# Editing a nanobody against a Synechococcus membrane-anchored protein

An arginine, the penultimate residue of the target chain, stood out at the binding site as a charged side chain beside a largely hydrophobic surface. The target was a membrane-anchored protein from an unclassified Synechococcus, possibly a single domain of it, and the binder was a nanobody of 117 residues. All structures and effects on binding described here were a model's informed estimates, and none was measured.

Target sequence: MASPSNLSQKGSLPKWRFWLPLLLQLGIVLLIPARQALTLAVGTTIYLQTAPVDPYDLLRGRYVTLGYVVARRSTLEQLPGWLPDLETPGILYLRLAPPEGDPTQPWRAIGVSREMPKDLQPEEKVLRGWFDGQQLKLGIEEFFIPEAIGDALEEDIRRYPKATRAEVKVDPWGKAALVGLWVGEHRY

Starting nanobody: QVQLQESGGGLVQPGGSLRLSCAASGSVFSGNFVGWYRQAPGKQREPVAISLSNGGTLYAEPVKGRFTISRDNAQNKVYLQMNSLKPEDTAVYYCWLFIPVGPIESWGQGTQVTVSS

Predicted structure:
Amino acid sequence: MASPSNLSQKGSLPKWRFWLPLLLQLGIVLLIPARQALTLAVGTTIYLQTAPVDPYDLLRGRYVTLGYVVARRSTLEQLPGWLPDLETPGILYLRLAPPEGDPTQPWRAIGVSREMPKDLQPEEKVLRGWFDGQQLKLGIEEFFIPEAIGDALEEDIRRYPKATRAEVKVDPWGKAALVGLWVGEHRY
Amino acid sequence: QVQLQESGGGLVQPGGSLRLSCAASGSVFSGNFVGWYRQAPGKQREPVAISLSNGGTLYAEPVKGRFTISRDNAQNKVYLQMNSLKPEDTAVYYCWLFIPVGPIESWGQGTQVTVSS
């Protein structure tokens, strides 16, 4: 005659064993939006020259995939601080200076490094990203758009390809958030 | 979630005018897409006018020159001035908001516009 108590005692778990995994899962789900919100709240606005990688990508819903001139390997290779060991995929820091004249023009890349620059001037900013060997991924490569403006946006970009800029918030840790897309005088 | 409330719809004679208004429950229009869609009986909902964040505008071809969208970001309102109304403009008009950061898309309840003798 087997005692039911030998098996049932293991089935009576403390409530924290249910709630702790659930709370951890909820915390994980909320961390990404919270980190984005922090960047938006404390970030400084900068502008980056950009262009669509594929002007029409229905497989990813209604968004435009953006490439950044400052993030290309061809740009990074020409910057102060580029060394052959940076070709290995990994985290890179991109040092940026404001444009001369109109502050809404694209910011200039002025250096690249494996580590956060310690001598950053007050007007300079840094972007932290993942270099995959061909480009630096900044986390701002997707811009969601309503379907109704897709044709107008595509036409504007085709008409003014060098006047396309991303409006980006950059926080002190180098994280970026994409807040707008400009083509000439139109902000999307 | 953002709540949008339309007003200003009604019955009007052909050639007449109406001004639609939409109010938001928060400071959400600045920096985002706002506009108007409409749905006529038996038809799909279609865009009518869209205001870009910096004052740029897009209009559907049938309404160009007759309709004007404007917005007041400080008061969280968007307007659609409809002039030279035609019977084909008869529809339920919806206020619309799209926030690319998210993304978030919100719709109003709709307001009826009827253009009839």

Residues are numbered sequentially along each chain, without an antibody numbering scheme. At the outset, the binder's Gly31, Ser53 and Asn54 hydrogen-bonded to the target's Arg187. Other CDR1 and CDR2 residues covered the target's Tyr188 and a helix bearing Ile149, while CDR3 lay across Phe143 to Pro146. Each step made one edit to the current lead, the best design up to that point.

## Step 1: leucine in place of Phe98

With leucine in place of Phe98 in CDR3, the predicted binding outlook was strongly negative. The phenyl ring had rested against the target's Phe144, Ile145 and Pro146. The variant could not be placed reliably, so the loss of a broad, flat surface was only a possible explanation.

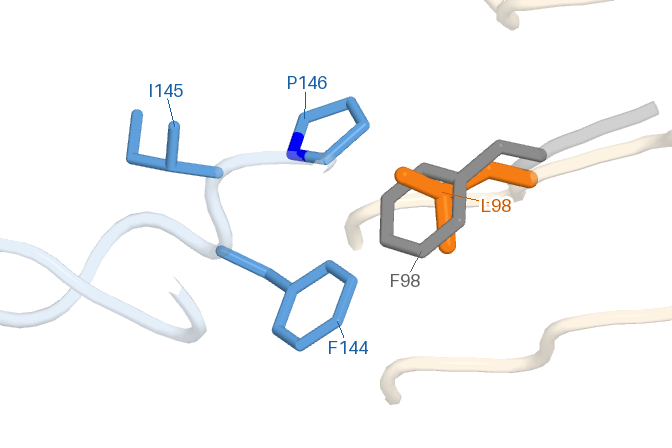
Leucine in place of Phe98 near Phe144, Ile145 and Pro146, with the old side chain gray, the new one orange and target residues blue. Only one of the repeated predictions is pictured each time, with dashes for its possible hydrogen bonds; the text follows the consensus of the predictions, so the two can differ.

## Step 2: valine in place of Ile50

Valine in place of Ile50 in CDR2 made for a much worse predicted binder. Isoleucine had met Ile149 on the target's helix. Valine is one carbon shorter and may have fallen short of it, although the variant's position was too uncertain to tell.

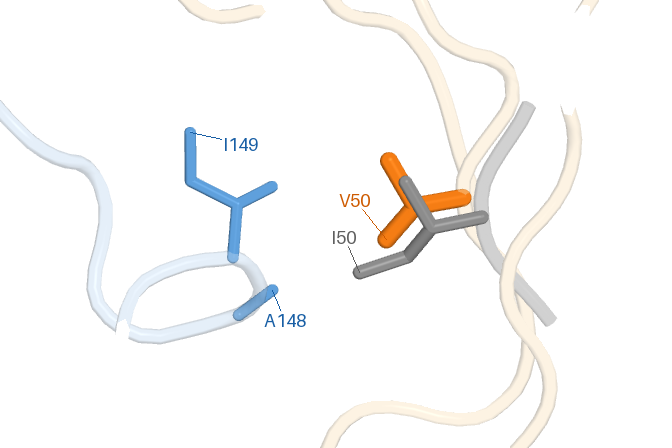
Valine in place of Ile50, beside the target's Ala148 and Ile149.

## Step 3: leucine in place of Pro100

With leucine in place of Pro100, affinity was estimated to be far below that of the current lead. Proline had lain against the target's Phe143. No dependable complex emerged, but proline restricts the backbone, and its removal may have loosened CDR3.

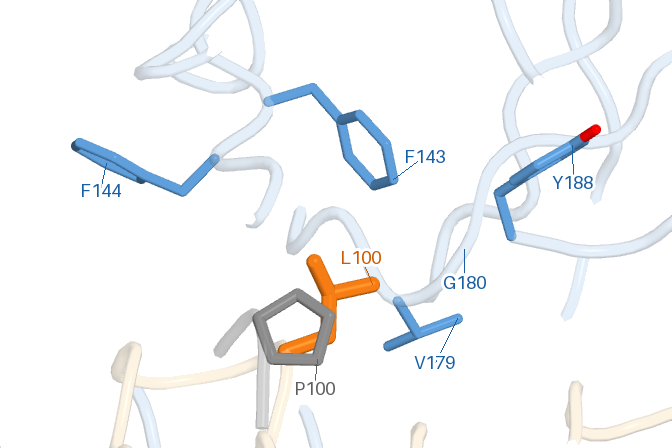
Leucine in place of Pro100, with the target's Phe143, Phe144, Val179 and Tyr188.

## Step 4: leucine in place of Val101

Predicted affinity fell steeply with leucine in place of Val101. This CDR3 valine had touched the target's Val179. Leucine is equally nonpolar but longer and differently branched, which suggested a problem of shape, though its contacts could not be established.

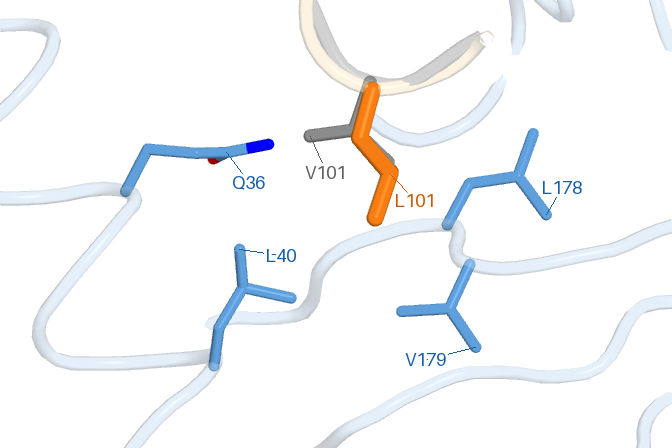
Leucine in place of Val101, near the target's Gln36, Leu40, Leu178 and Val179.

## Step 5: serine in place of Val101

Introduced into the current lead, serine in place of Val101 produced a loss in computed binding. Its arrangement was again unresolved. A small hydroxyl side chain offers little to the target's Val179, and the two edits together suggested that the position needed to be both compact and nonpolar.

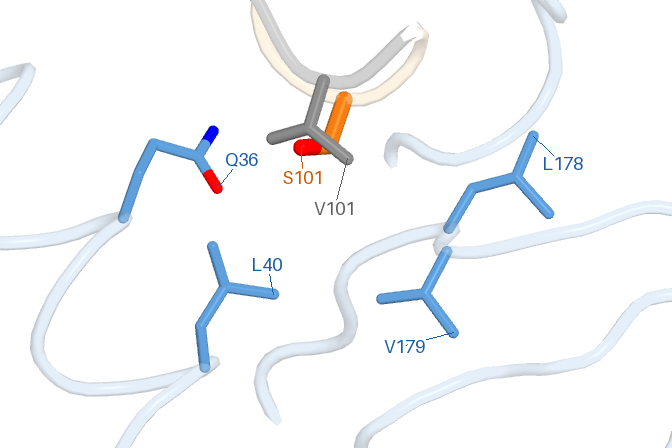
Serine in place of Val101, near the target's Leu40, Leu178 and Val179.

## Step 6: histidine in place of Phe98

For histidine in place of Phe98, the modelled verdict was strongly unfavorable, and no binding mode could be assigned with confidence. Histidine retains an aromatic ring, but a smaller and more polar one, which presumably suited the target's Phe144, Ile145 and Pro146 less well.

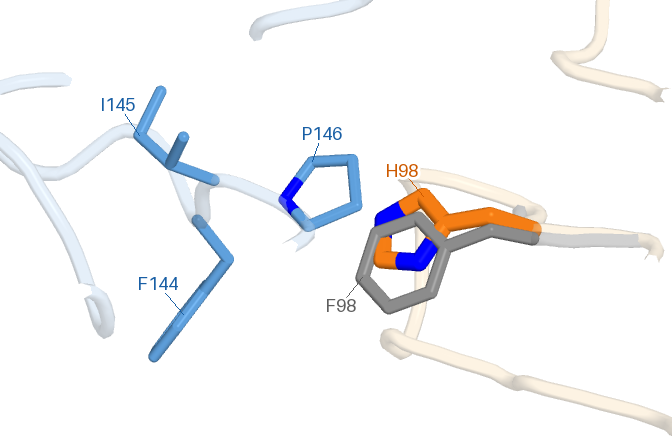
Histidine in place of Phe98, beside the target's Phe144, Ile145 and Pro146.

## Step 7: glutamate in place of Asn54

With glutamate in place of Asn54 in CDR2, the predicted outlook was positive, and the variant became the current lead. Asparagine had hydrogen-bonded to the backbone of the target's Glu185 and Arg187 and leaned on His186 and Arg187. Glutamate instead lay against Trp182 and Arg187, and its main chain bonded to that of Arg187.

The binder's Ser53 also gained a main-chain bond with Arg187, Gly55 bonded through its backbone to His186, and Val101 reached the target's Leu40. The gain plausibly came from closer pairing of CDR2 with the target's terminal strand. Glutamate's charge may have complemented the arginine, but no salt bridge was seen.

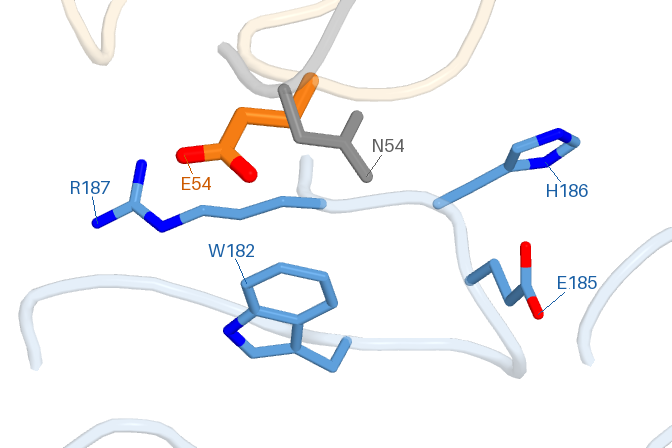
Glutamate in place of Asn54, with the target's Trp182, Glu185, His186 and Arg187.

## Step 8: leucine in place of Phe33

Leucine in place of Phe33 in CDR1 made for a better predicted binder and was carried forward alongside Glu54. Phenylalanine had touched the target's Pro146, Ile149 and Tyr188, whereas leucine kept only Pro146 and Tyr188. The contacts alone did not explain the gain, though a smaller side chain may have eased crowding.

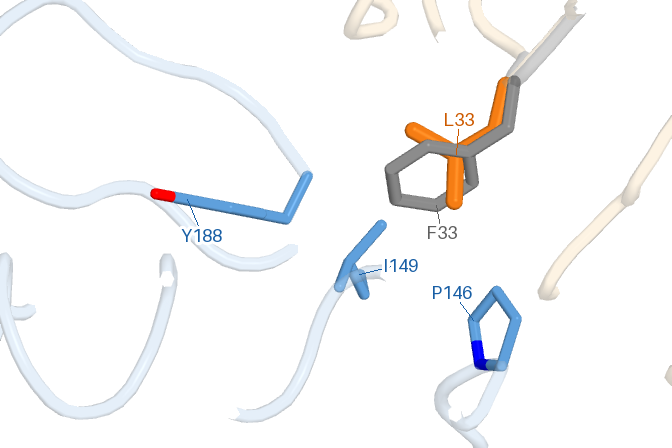
Leucine in place of Phe33, among the target's Pro146, Ile149 and Tyr188.

## Step 9: tryptophan in place of Leu58

With tryptophan in place of Leu58 in CDR2, estimated affinity was far lower than that of the current lead. Leucine had sat against Ile149 and Ala152 on the target's helix. The indole ring may have been too bulky there, but no trustworthy placement was available to show it.

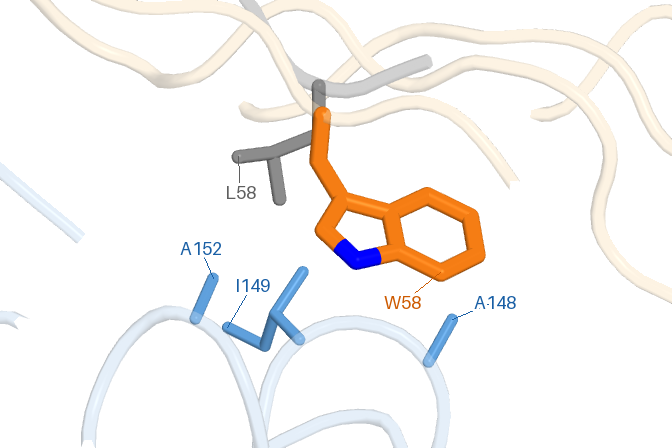
Tryptophan in place of Leu58, near the target's Ala148, Ile149 and Ala152.

## Step 10: valine in place of Pro103

Predicted affinity stayed about the same with valine in place of Pro103 in CDR3, and the edit was not retained. Valine preserved the contact with the target's Phe144, and the binder's Ile50 additionally touched Ala148. A nonpolar side chain of similar size apparently served as well as the proline ring.

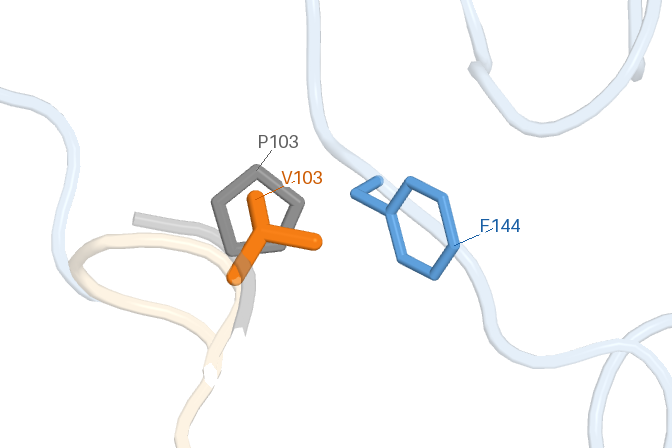
Valine in place of Pro103, beside the target's Phe144.

## Step 11: methionine in place of Leu52

Methionine in place of Leu52 in CDR2 produced a large loss in computed binding. In the current lead, leucine touched the target's His186 and Tyr188. Methionine kept only Tyr188, and the neighboring Ser53 no longer nestled against Arg187. The unbranched, flexible chain may have supported the loop less well along this strand.

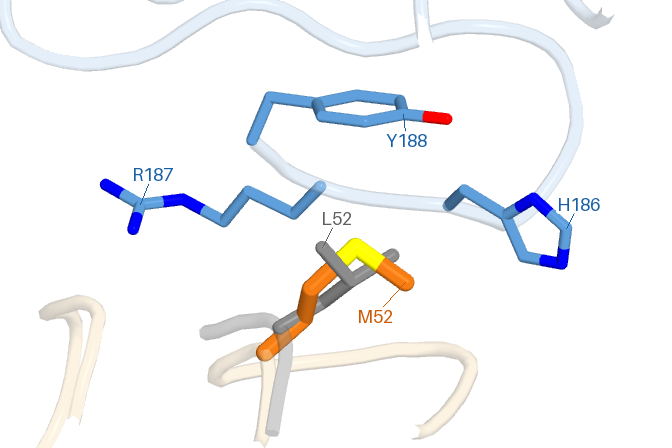
Methionine in place of Leu52, with the target's His186, Arg187 and Tyr188.

## Step 12: leucine in place of Ile50

For leucine in place of Ile50, the predicted verdict was strongly unfavorable. The side chain exchanged its contact with the target's Ile149 for one with Ala148. Because the two residues are isomers, the result pointed to the position of the branch, with isoleucine better shaped to meet Ile149.

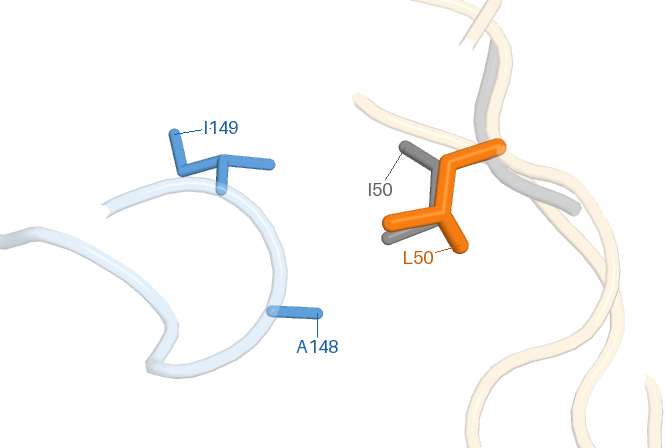
Leucine in place of Ile50, against the target's Ala148 and Ile149.

## Step 13: tyrosine in place of Phe98

With tyrosine in place of Phe98, the predicted outlook was neutral, and the current lead stood. Phenylalanine by then contacted the target's Phe144 and Pro146. Tyrosine lay against Ile145 and Pro146 and hydrogen-bonded to the backbone of Phe144. The shared ring seemed sufficient, as the new bond brought no net benefit.

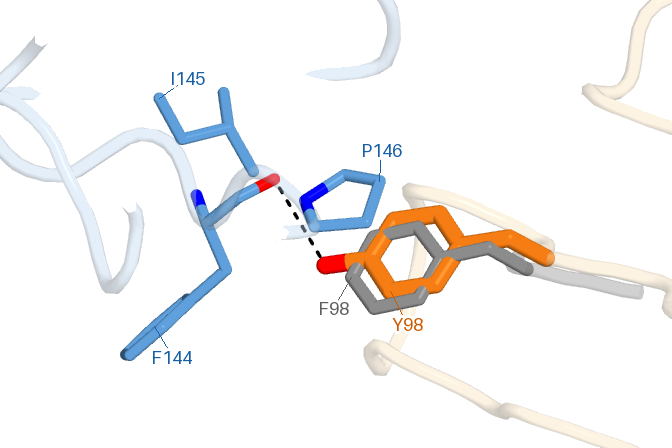
Tyrosine in place of Phe98, with the target's Phe144, Ile145 and Pro146.

## Step 14: tryptophan in place of Ile50

Tryptophan in place of Ile50 made for a far worse modelled binder. Nothing firm could be said about what replaced the contact with the target's Ile149. Smaller, isomeric and larger side chains had now all fared badly, suggesting a close fit for isoleucine against the helix.

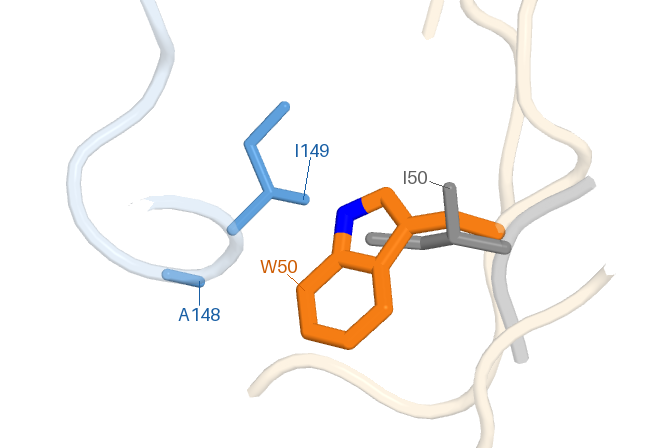
Tryptophan in place of Ile50, near the target's Ala148 and Ile149.

## Step 15: leucine in place of Phe98

With leucine in place of Phe98, this time alongside Leu33 and Glu54, estimated affinity was far below that of the current lead. Leucine still touched the target's Phe144 and Pro146, but the binder's Leu33 lost Pro146 while Ile50 gained Ala148. The phenyl ring may therefore have helped to seat neighboring residues as well.

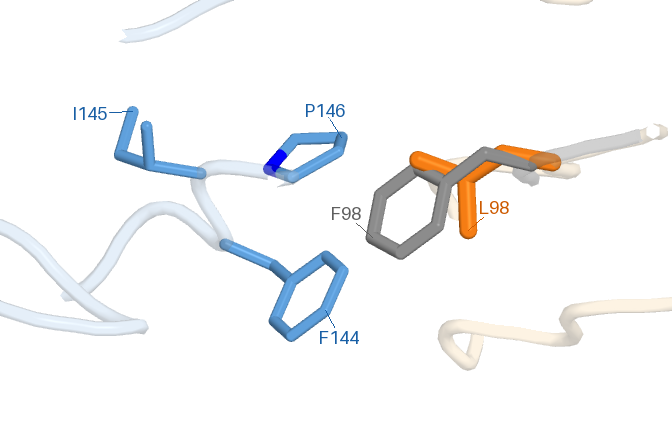
Leucine in place of Phe98, against the target's Phe144, Ile145 and Pro146.

## Step 16: asparagine in place of Phe98

Predicted affinity went down with asparagine in place of Phe98. The small amide kept the target's Pro146 but lost Phe144, and the binder's Ile50 again touched Ala148. This agreed with a preference for a six-membered aromatic ring, although the contacts did not explain why asparagine cost less than leucine.

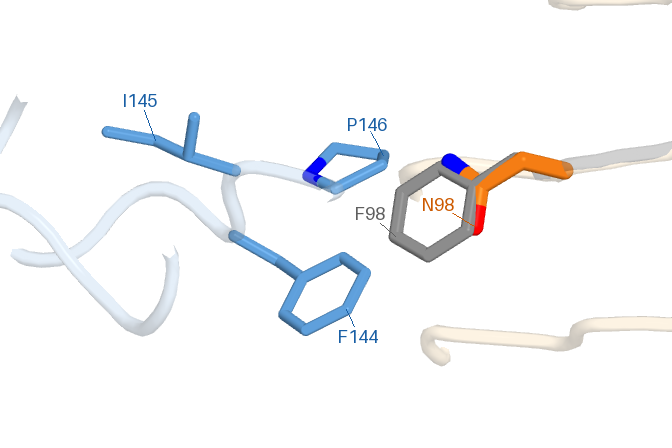
Asparagine in place of Phe98, near the target's Phe144, Ile145 and Pro146.

## Step 17: arginine in place of Leu52

Arginine in place of Leu52 produced a large loss in predicted binding. It maintained contact with the target's His186 and Tyr188 and even hydrogen-bonded to Tyr188. As with methionine, however, the binder's Ser53 lost its close fit against Arg187, suggesting that long side chains here disturbed the adjacent loop.

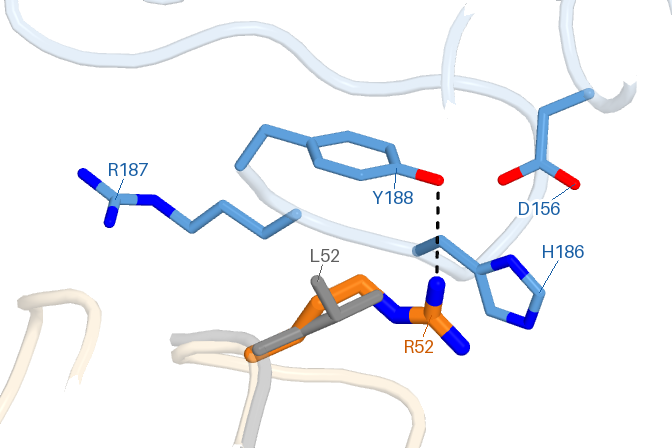
Arginine in place of Leu52, with the target's Asp156, His186, Arg187 and Tyr188.

## Step 18: leucine in place of Pro103

For leucine in place of Pro103, the computed verdict was unfavorable. Like valine, it touched the target's Phe144 while the binder's Ile50 gained Ala148, so the contacts did not distinguish the two edits. Leucine's greater length may have been harder to accommodate.

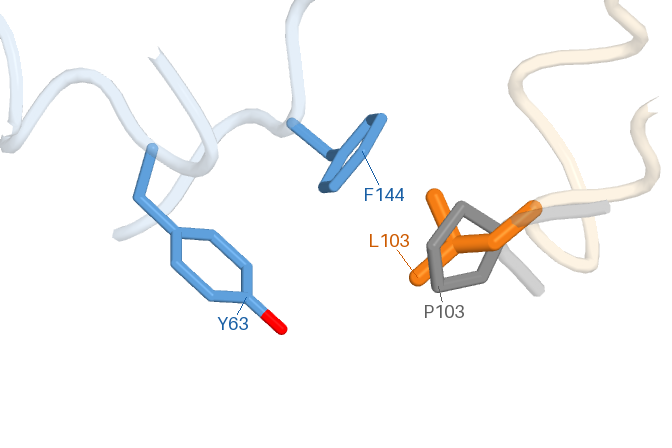
Leucine in place of Pro103, near the target's Tyr63 and Phe144.

## The design with Leu33 and Glu54

The best design overall carried glutamate in place of Asn54 and leucine in place of Phe33. It was predicted to bind far better than the starting nanobody, with moderate confidence in the modelled interface.

Final nanobody: QVQLQESGGGLVQPGGSLRLSCAASGSVFSGNLVGWYRQAPGKQREPVAISLSEGGTLYAEPVKGRFTISRDNAQNKVYLQMNSLKPEDTAVYYCWLFIPVGPIESWGQGTQVTVSS

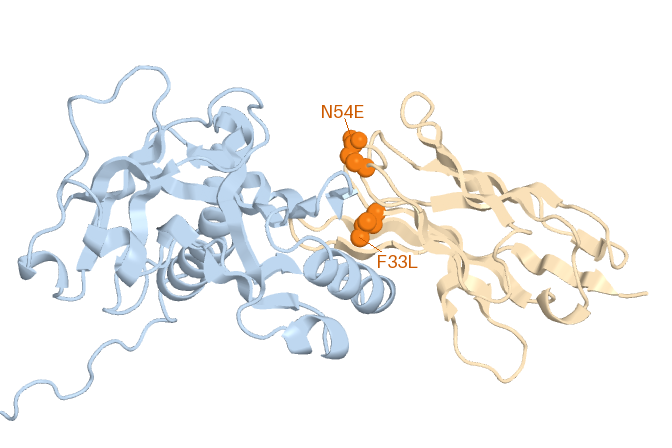
The final complex, with the target pale blue, the binder pale orange and the changed side chains, Leu33 and Glu54, as orange spheres.

## What the predictions favored

Along the target's terminal strand, the predictions favored a CDR2 that paired with the backbone of Arg187. The binder's Gly31, Ser53, Glu54 and Gly55 supplied the hydrogen bonds to this strand, with glutamate also reaching Trp182. Leucine was preferred at binder position 52, against His186 and Tyr188, and at position 33, against Pro146 and Tyr188.

The hydrophobic surface called for closely matched shapes. The target's helix was best met by isoleucine at binder position 50 and leucine at 58. In CDR3, the predictions favored phenylalanine or tyrosine at 98 over Phe144 to Pro146, proline at 100 against Phe143, valine at 101 against Leu40 and Val179, and proline or valine at 103 against Phe144. The binder's Pro47 and Trp96 also made contact but were never varied.

The edits to avoid were tryptophan against the helix, long flexible side chains at 52, smaller or more polar replacements such as leucine, histidine and asparagine at 98, serine at 101, and leucine at 100, 101 or 103. Even conservative exchanges at position 50 were heavily penalized, and the added hydrogen bonds at positions 52 and 98 brought no predicted gain.